The target is acyl-[acyl-carrier-protein]--UDP-N-acetylglucosamine O-acyltransferase from Pseudomonadota.

Target sequence: MIDAHALIDPQAELDSNVDIGPYSIIGANVQIAAGTWIGPHVVIKGPTRIGSDNKIYQFASLGEDPQDKKYGGEPGTRLEIGDRNVIREYCTMNRGTVQGGGVTHIGDDNWIMAYTHFAHDCQVGNQTIFANGASLAGHVRIEDYVILGGFTLVHQFCVMGTHSFSGAGSVIFKDVPPFVTVWGNRAEAYGINKEGLRRCGFNADTIRALHQAYKVIYKQNLTIEQAIEELKNLSQQYEEVRQLTTFLQQSTRGIVR

Starting minibinder: MDKTVKKILDKLIEKAEERGILSEEMIEKLERLAEDVREDGEDRTDDQQIEIGVNKFEMYFGQ

Every structure and binding effect here, however plausible, is computed rather than measured.

## Step 1: L33N and F61H

We begin with two binder residues: Leu33 grazes the target's Glu195, and Phe61 packs against it. Together, L33N and F61H seem to diminish predicted affinity sharply. No reliable pose emerges, perhaps because two hydrophobic side chains become polar at once. The starting design remains the parent, our best so far.

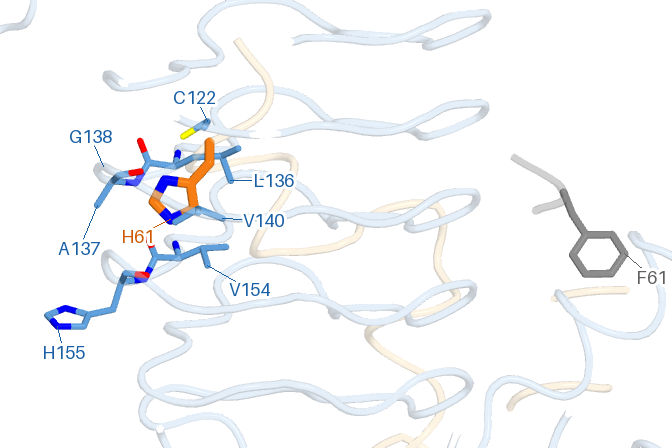
F61H laid onto the earlier pose near target Leu136, Val154 and His155, with the old side chain gray, the new orange and target residues blue. Only one of the repeated predictions is pictured each time, with dashes for its possible hydrogen bonds; only those that persist from model to model count as bonds in the text.

## Step 2: D36E

Asp36, in the binder's second helix, packs against target Lys194 and forms a salt bridge with Arg198, close to the like-charged Glu195. The D36E variant is predicted to bind less tightly than the parent. Glutamate keeps the same contacts, so they don't explain the loss. Aspartate stays.

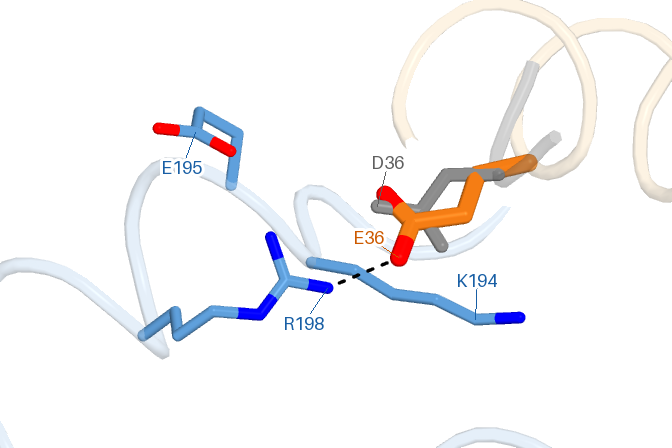
D36E with target Lys194, Glu195 and Arg198.

## Step 3: E39N and K56R

The binder's Glu39 pairs with target Lys194 and rests against His211. Lys56, in the third helix, touches target Phe165 and hydrogen-bonds to Thr181. If E39N and K56R are made, predicted binding is much poorer. The pose becomes uncertain, and we drop both. Losing the salt bridge could be responsible, but so could the bulkier arginine.

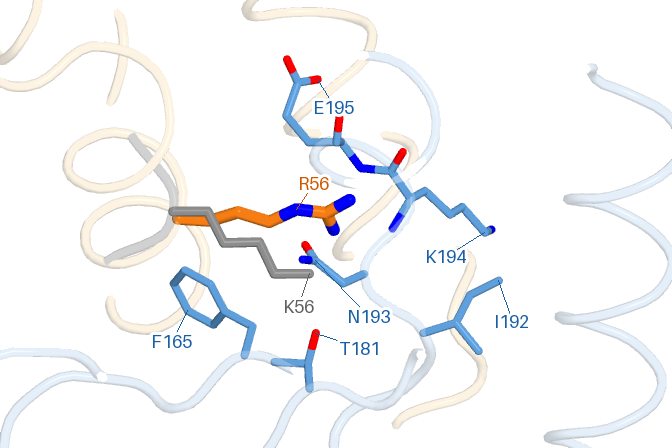
K56R laid onto the earlier pose near target Phe165, Thr181 and Asn193.

## Step 4: D40R and E51R

Binder Asp40 touches target Gly191, pairs with Lys194 and hydrogen-bonds to His211, while binder Glu51 lies against Trp183. Here is the prediction for D40R with E51R: binding is far down. There is no dependable pose, and the parent stands. An arginine facing Lys194 probably turns attraction into repulsion, though neither charge reversal is tested alone.

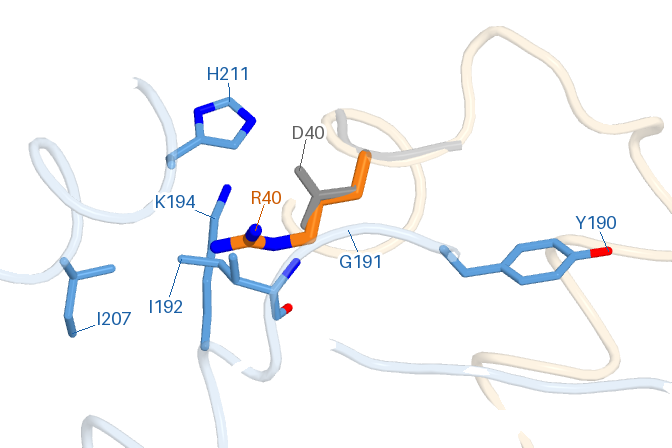
D40R laid onto the earlier pose near target Gly191, Lys194 and His211.

## Step 5: D43Y and E51W

Asp43, in a binder loop, forms a salt bridge with target Lys219, and Glu51 touches target Trp183. The D43Y and E51W replacements reduce predicted affinity. Both rings pack against the old partners, but the salt bridge disappears, as does the hydrogen bond from binder Asn55 to the backbone of target Ala168. The contacts gained apparently fail to compensate, so we keep neither.

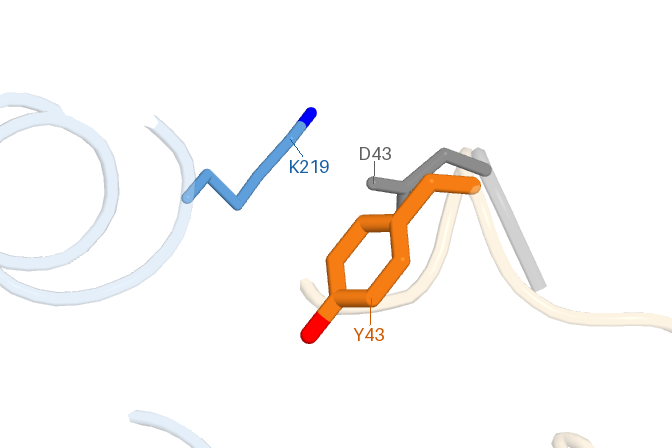
D43Y beside target Lys219, with the old binder laid onto the new pose.

## Step 6: E39R

Now we change only binder Glu39, the partner of target Lys194 and His211. E39R is predicted to be highly unfavorable for binding. No convincing pose remains, and we discard it. The likely reason is that a positive charge replaces a negative one right beside the lysine.

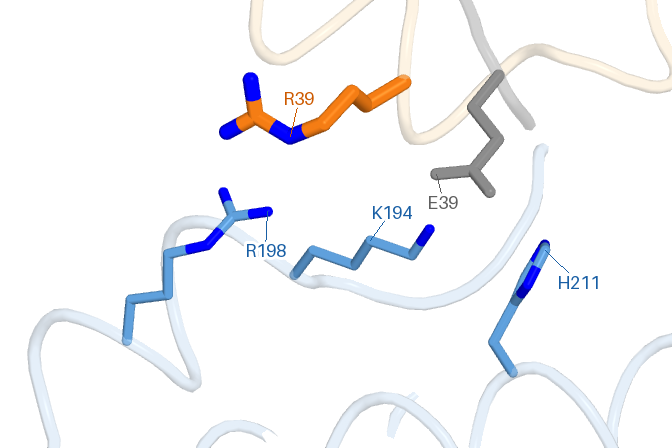
E39R with target Lys194, Arg198 and His211.

## Step 7: D36Y

We return to binder Asp36, which sits against target Lys194 and Arg198. D36Y seems to diminish modelled affinity severely. The model cannot place this variant with confidence, so aspartate stays. Since glutamate also falls short, the site probably favors both a negative charge and a short side chain.

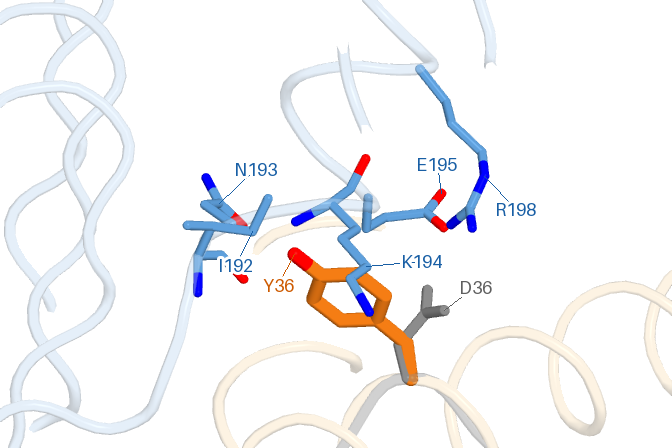
D36Y laid onto the earlier pose near target Lys194, Glu195 and Arg198.

## Step 8: R32Q and I52M

Binder Arg32 lies against target Arg198, positive beside positive, and binder Ile52 packs on Trp183 and Tyr190. The variant with R32Q and I52M is predicted to bind more tightly than the parent. Gln32 keeps its contact without the repulsion, while the longer, flexible Met52 also reaches target Thr181. Either could account for the gain, and both go into the new parent.

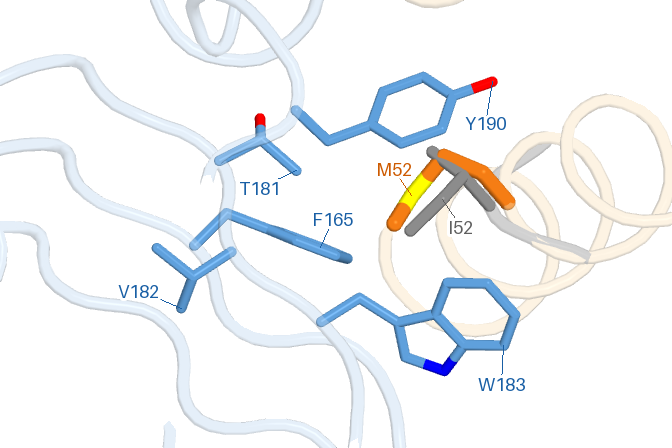
I52M with target Thr181, Trp183 and Tyr190.

## Step 9: G41F

Gly41, in the binder's loop, only brushes target Tyr190. If G41F is made, predicted binding is comparable. The ring packs against target Trp183 and Tyr190, but neighboring binder residues lose contacts with Tyr190, Gly191 and His211. This looks like an even trade, and the parent keeps its glycine.

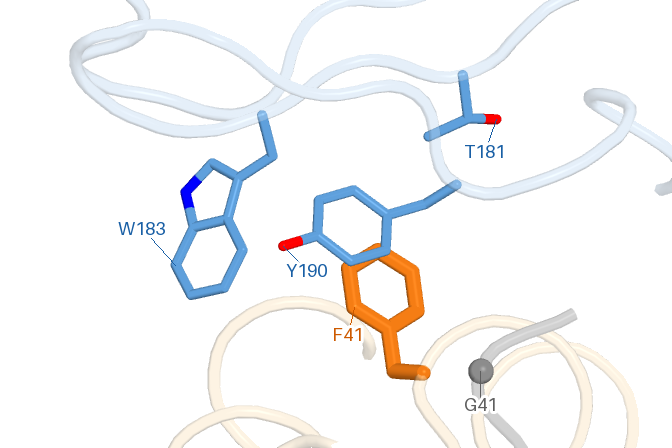
G41F with target Thr181, Trp183 and Tyr190.

## Step 10: D43E and M59T

Binder Asp43 pairs with target Lys219, and Met59, in the third helix, covers the target's hydrophobic Ala131, Ile147 and Phe165. The computed call for D43E with M59T is that binding is down. Glu43 preserves the salt bridge, but Thr59 no longer reaches Ala131. Poorer coverage by a short, polar side chain is a plausible cause. Neither replacement is kept.

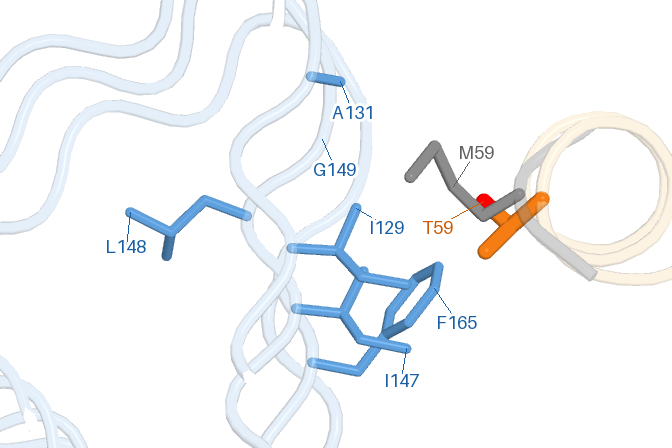
M59T with target Ala131, Ile147 and Phe165.

## Step 11: Q48E and K56F

Binder Gln48 touches target Trp183. Binder Lys56 packs against Phe165 and Thr181, and in this parent hydrogen-bonds to both Thr181 and Asn193. The Q48E and K56F replacements enhance predicted affinity. The pose shifts, leaving Glu48 without a lasting contact and Phe56 against target Thr181, Trp183 and Tyr190. A ring may suit this aromatic surface better than a charge does, although we can't separate the two changes. Both carry forward.

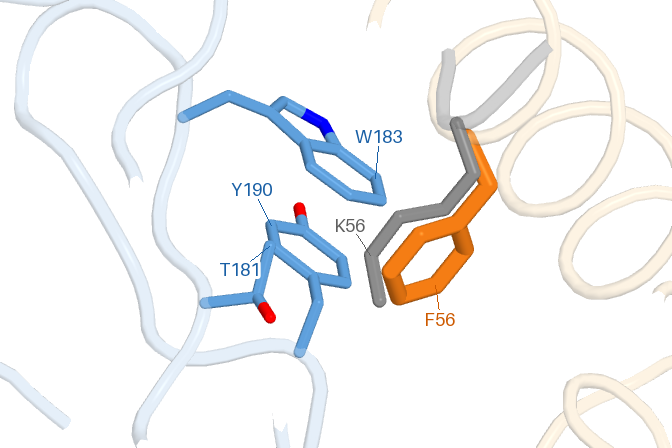
K56F with target Thr181, Trp183 and Tyr190, the old binder laid onto the new pose.

## Step 12: E39Q and M59Q

Binder Glu39 still pairs with target Lys194, while Met59 now touches target Phe165, Ser166, Gly167, Thr181 and Trp183. E39Q with M59Q is predicted to be unfavorable for binding. Gln39 offers the lysine only a hydrogen bond, and Gln59 puts a polar amide against Ile147 and Phe165. Either mismatch could explain the decline, and the parent stands.

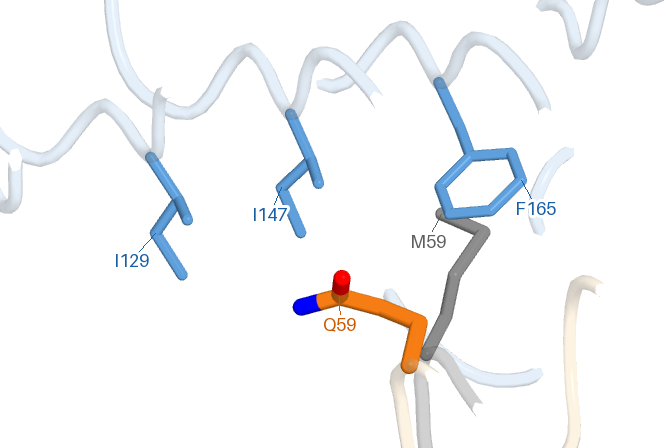
M59Q with target Ile129, Ile147 and Phe165, the old binder laid onto the new pose.

## Step 13: Q32E and Y60K

Binder Gln32 touches target Arg198. Binder Tyr60 packs against Phe165, Glu195 and Arg199, hydrogen-bonding to Asn193 and, through its backbone, to Arg199. Q32E and Y60K seem to diminish predicted affinity greatly. No trustworthy pose results, and both are dropped. Glutamate ought to suit Arg198, so suspicion falls on losing the well-connected tyrosine, though that remains an inference.

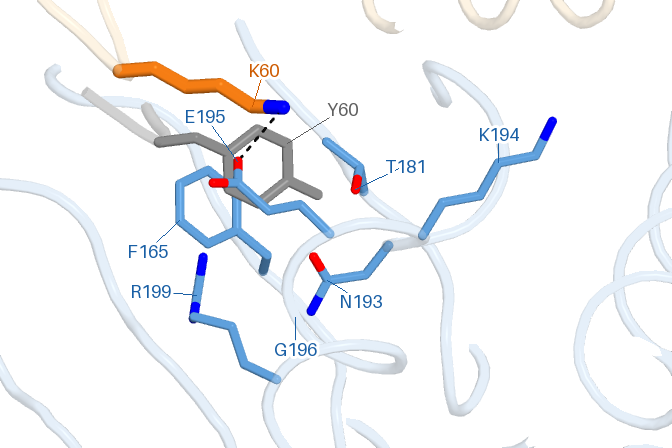
Y60K with target Phe165, Asn193, Glu195 and Arg199.

## Step 14: R44W

Arg44, in the binder's loop, initially paired with target Glu188, but in this parent it rests on Tyr190 near the like-charged Lys219. The R44W variant is expected to bind more tightly than the parent. The pose shifts, and tryptophan spreads across target Trp183, Glu188 and Tyr190, while binder Phe56 gives up both aromatic partners. Broad ring packing and relief from repulsion probably both help. This becomes the parent.

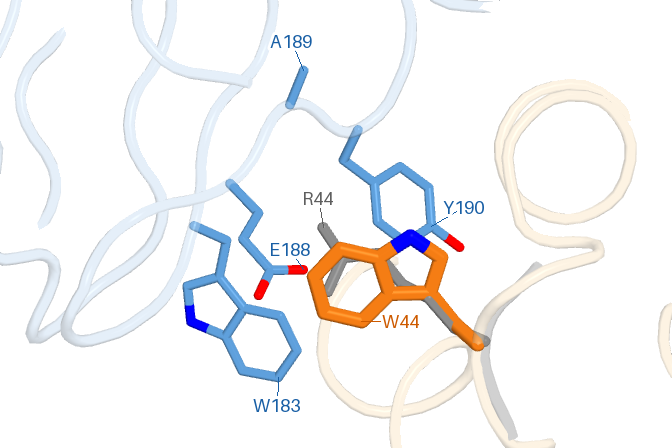
R44W with target Trp183, Glu188 and Tyr190, the old binder laid onto the new pose.

## Step 15: D36W and W44I

Binder Asp36 pairs with target Arg198, and Trp44 covers target Trp183, Glu188 and Tyr190. If D36W and W44I are made, predicted binding is far poorer. The pose is no longer well defined, and we keep neither. As with tyrosine earlier, a ring at position 36 sacrifices the salt bridge, and isoleucine probably covers less of the aromatic patch.

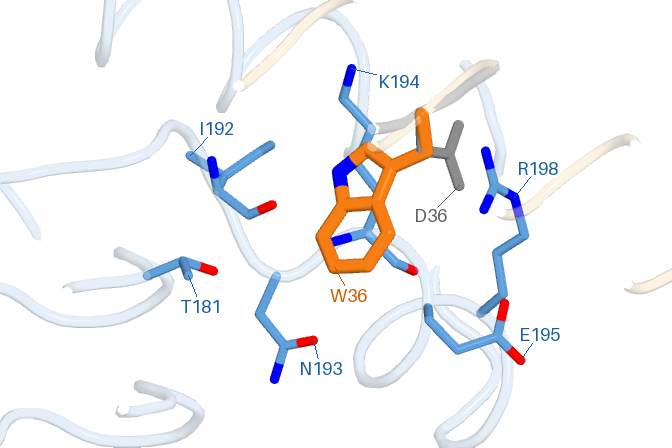
D36W laid onto the earlier pose near target Lys194, Glu195 and Arg198.

## Step 16: F61H and Q63Y

Binder Phe61 lies against target Glu195, and the terminal Gln63 has no persistent partner. The prediction for F61H with Q63Y is that binding is down. Yet His61 hydrogen-bonds to Glu195, and Tyr63 reaches target Met113. These contacts don't explain the result, although both variants carrying His61 fare worse. The parent is unchanged.

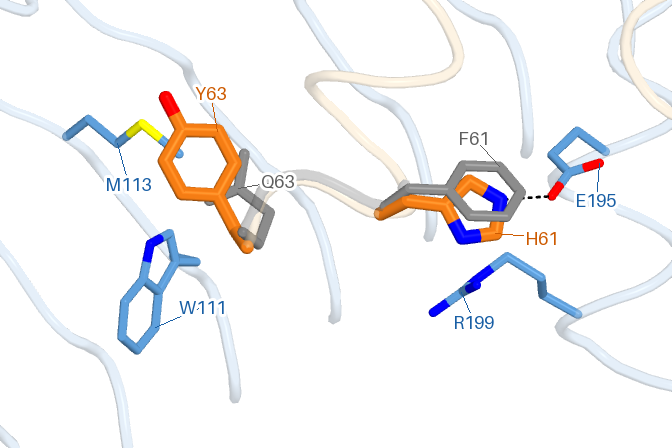
F61H and Q63Y with target Trp111, Met113, Glu195 and Arg199.

## Step 17: M26V and M52L

Met26, in the binder's second helix, makes no regular contact with the target, while Met52 touches target Thr181, Trp183 and Tyr190. The M26V and M52L replacements greatly reduce predicted affinity. Leu52 misses Thr181, as isoleucine did, suggesting that methionine's reach matters. Val26 still touches nothing on the target, but valine is a poor helix former and might unsettle the binder itself. Both are dropped.

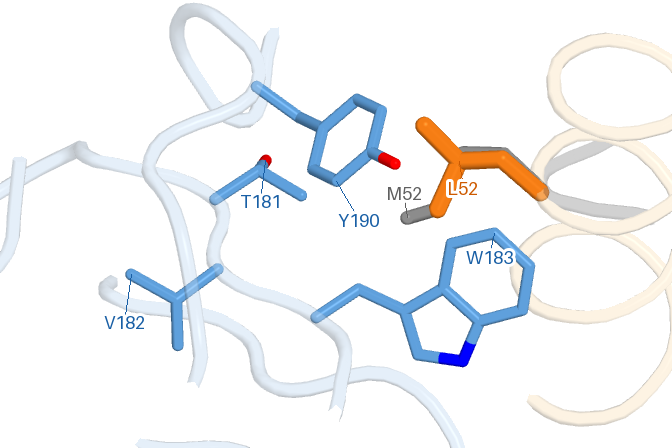
M52L with target Thr181, Trp183 and Tyr190.

## What the target favors

The best design comes from step 14 and carries R32Q, R44W, Q48E, I52M and K56F. It is predicted to bind far better than the starting design.

Final sequence: MDKTVKKILDKLIEKAEERGILSEEMIEKLEQLAEDVREDGEDWTDDEQIEMGVNFFEMYFGQ

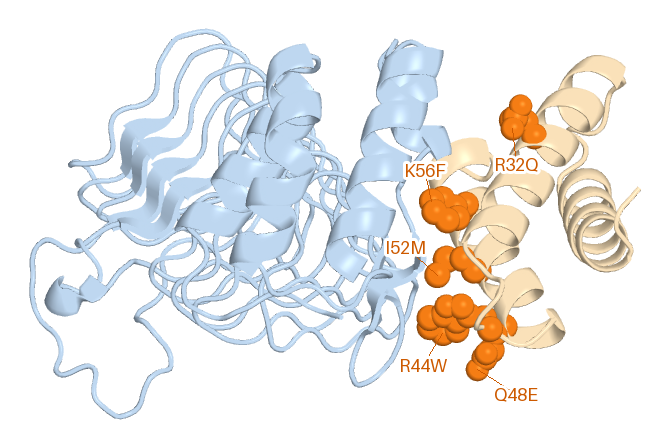
The final complex, with the target pale blue, the binder pale orange and the side chains that differ from the start as orange spheres.

The predictions favor acidic side chains facing the target's basic ones: binder Asp36, Glu39 and Asp40 around target Lys194, Arg198 and His211, and Asp43 beside Lys219. Position 36 prefers the short aspartate, and neutral Gln32 avoids a charge clash with Arg198.

Elsewhere they favor large hydrophobic side chains. Binder Trp44 and Met52 cover target Trp183 and Tyr190, while Phe56, Met59 and Tyr60 gather around target Phe165. Tyr60 and Asn55 add hydrogen bonds to the target's Asn193 and Ala168 backbone, respectively.

The predictions argue against charge reversals near target Lys194 and rings at binder position 36. Less certainly, because these changes come in pairs, they discourage branched residues at 52, polar ones at 59, lysine at 60 and histidine at 61. Extra contacts alone do not guarantee better predicted binding.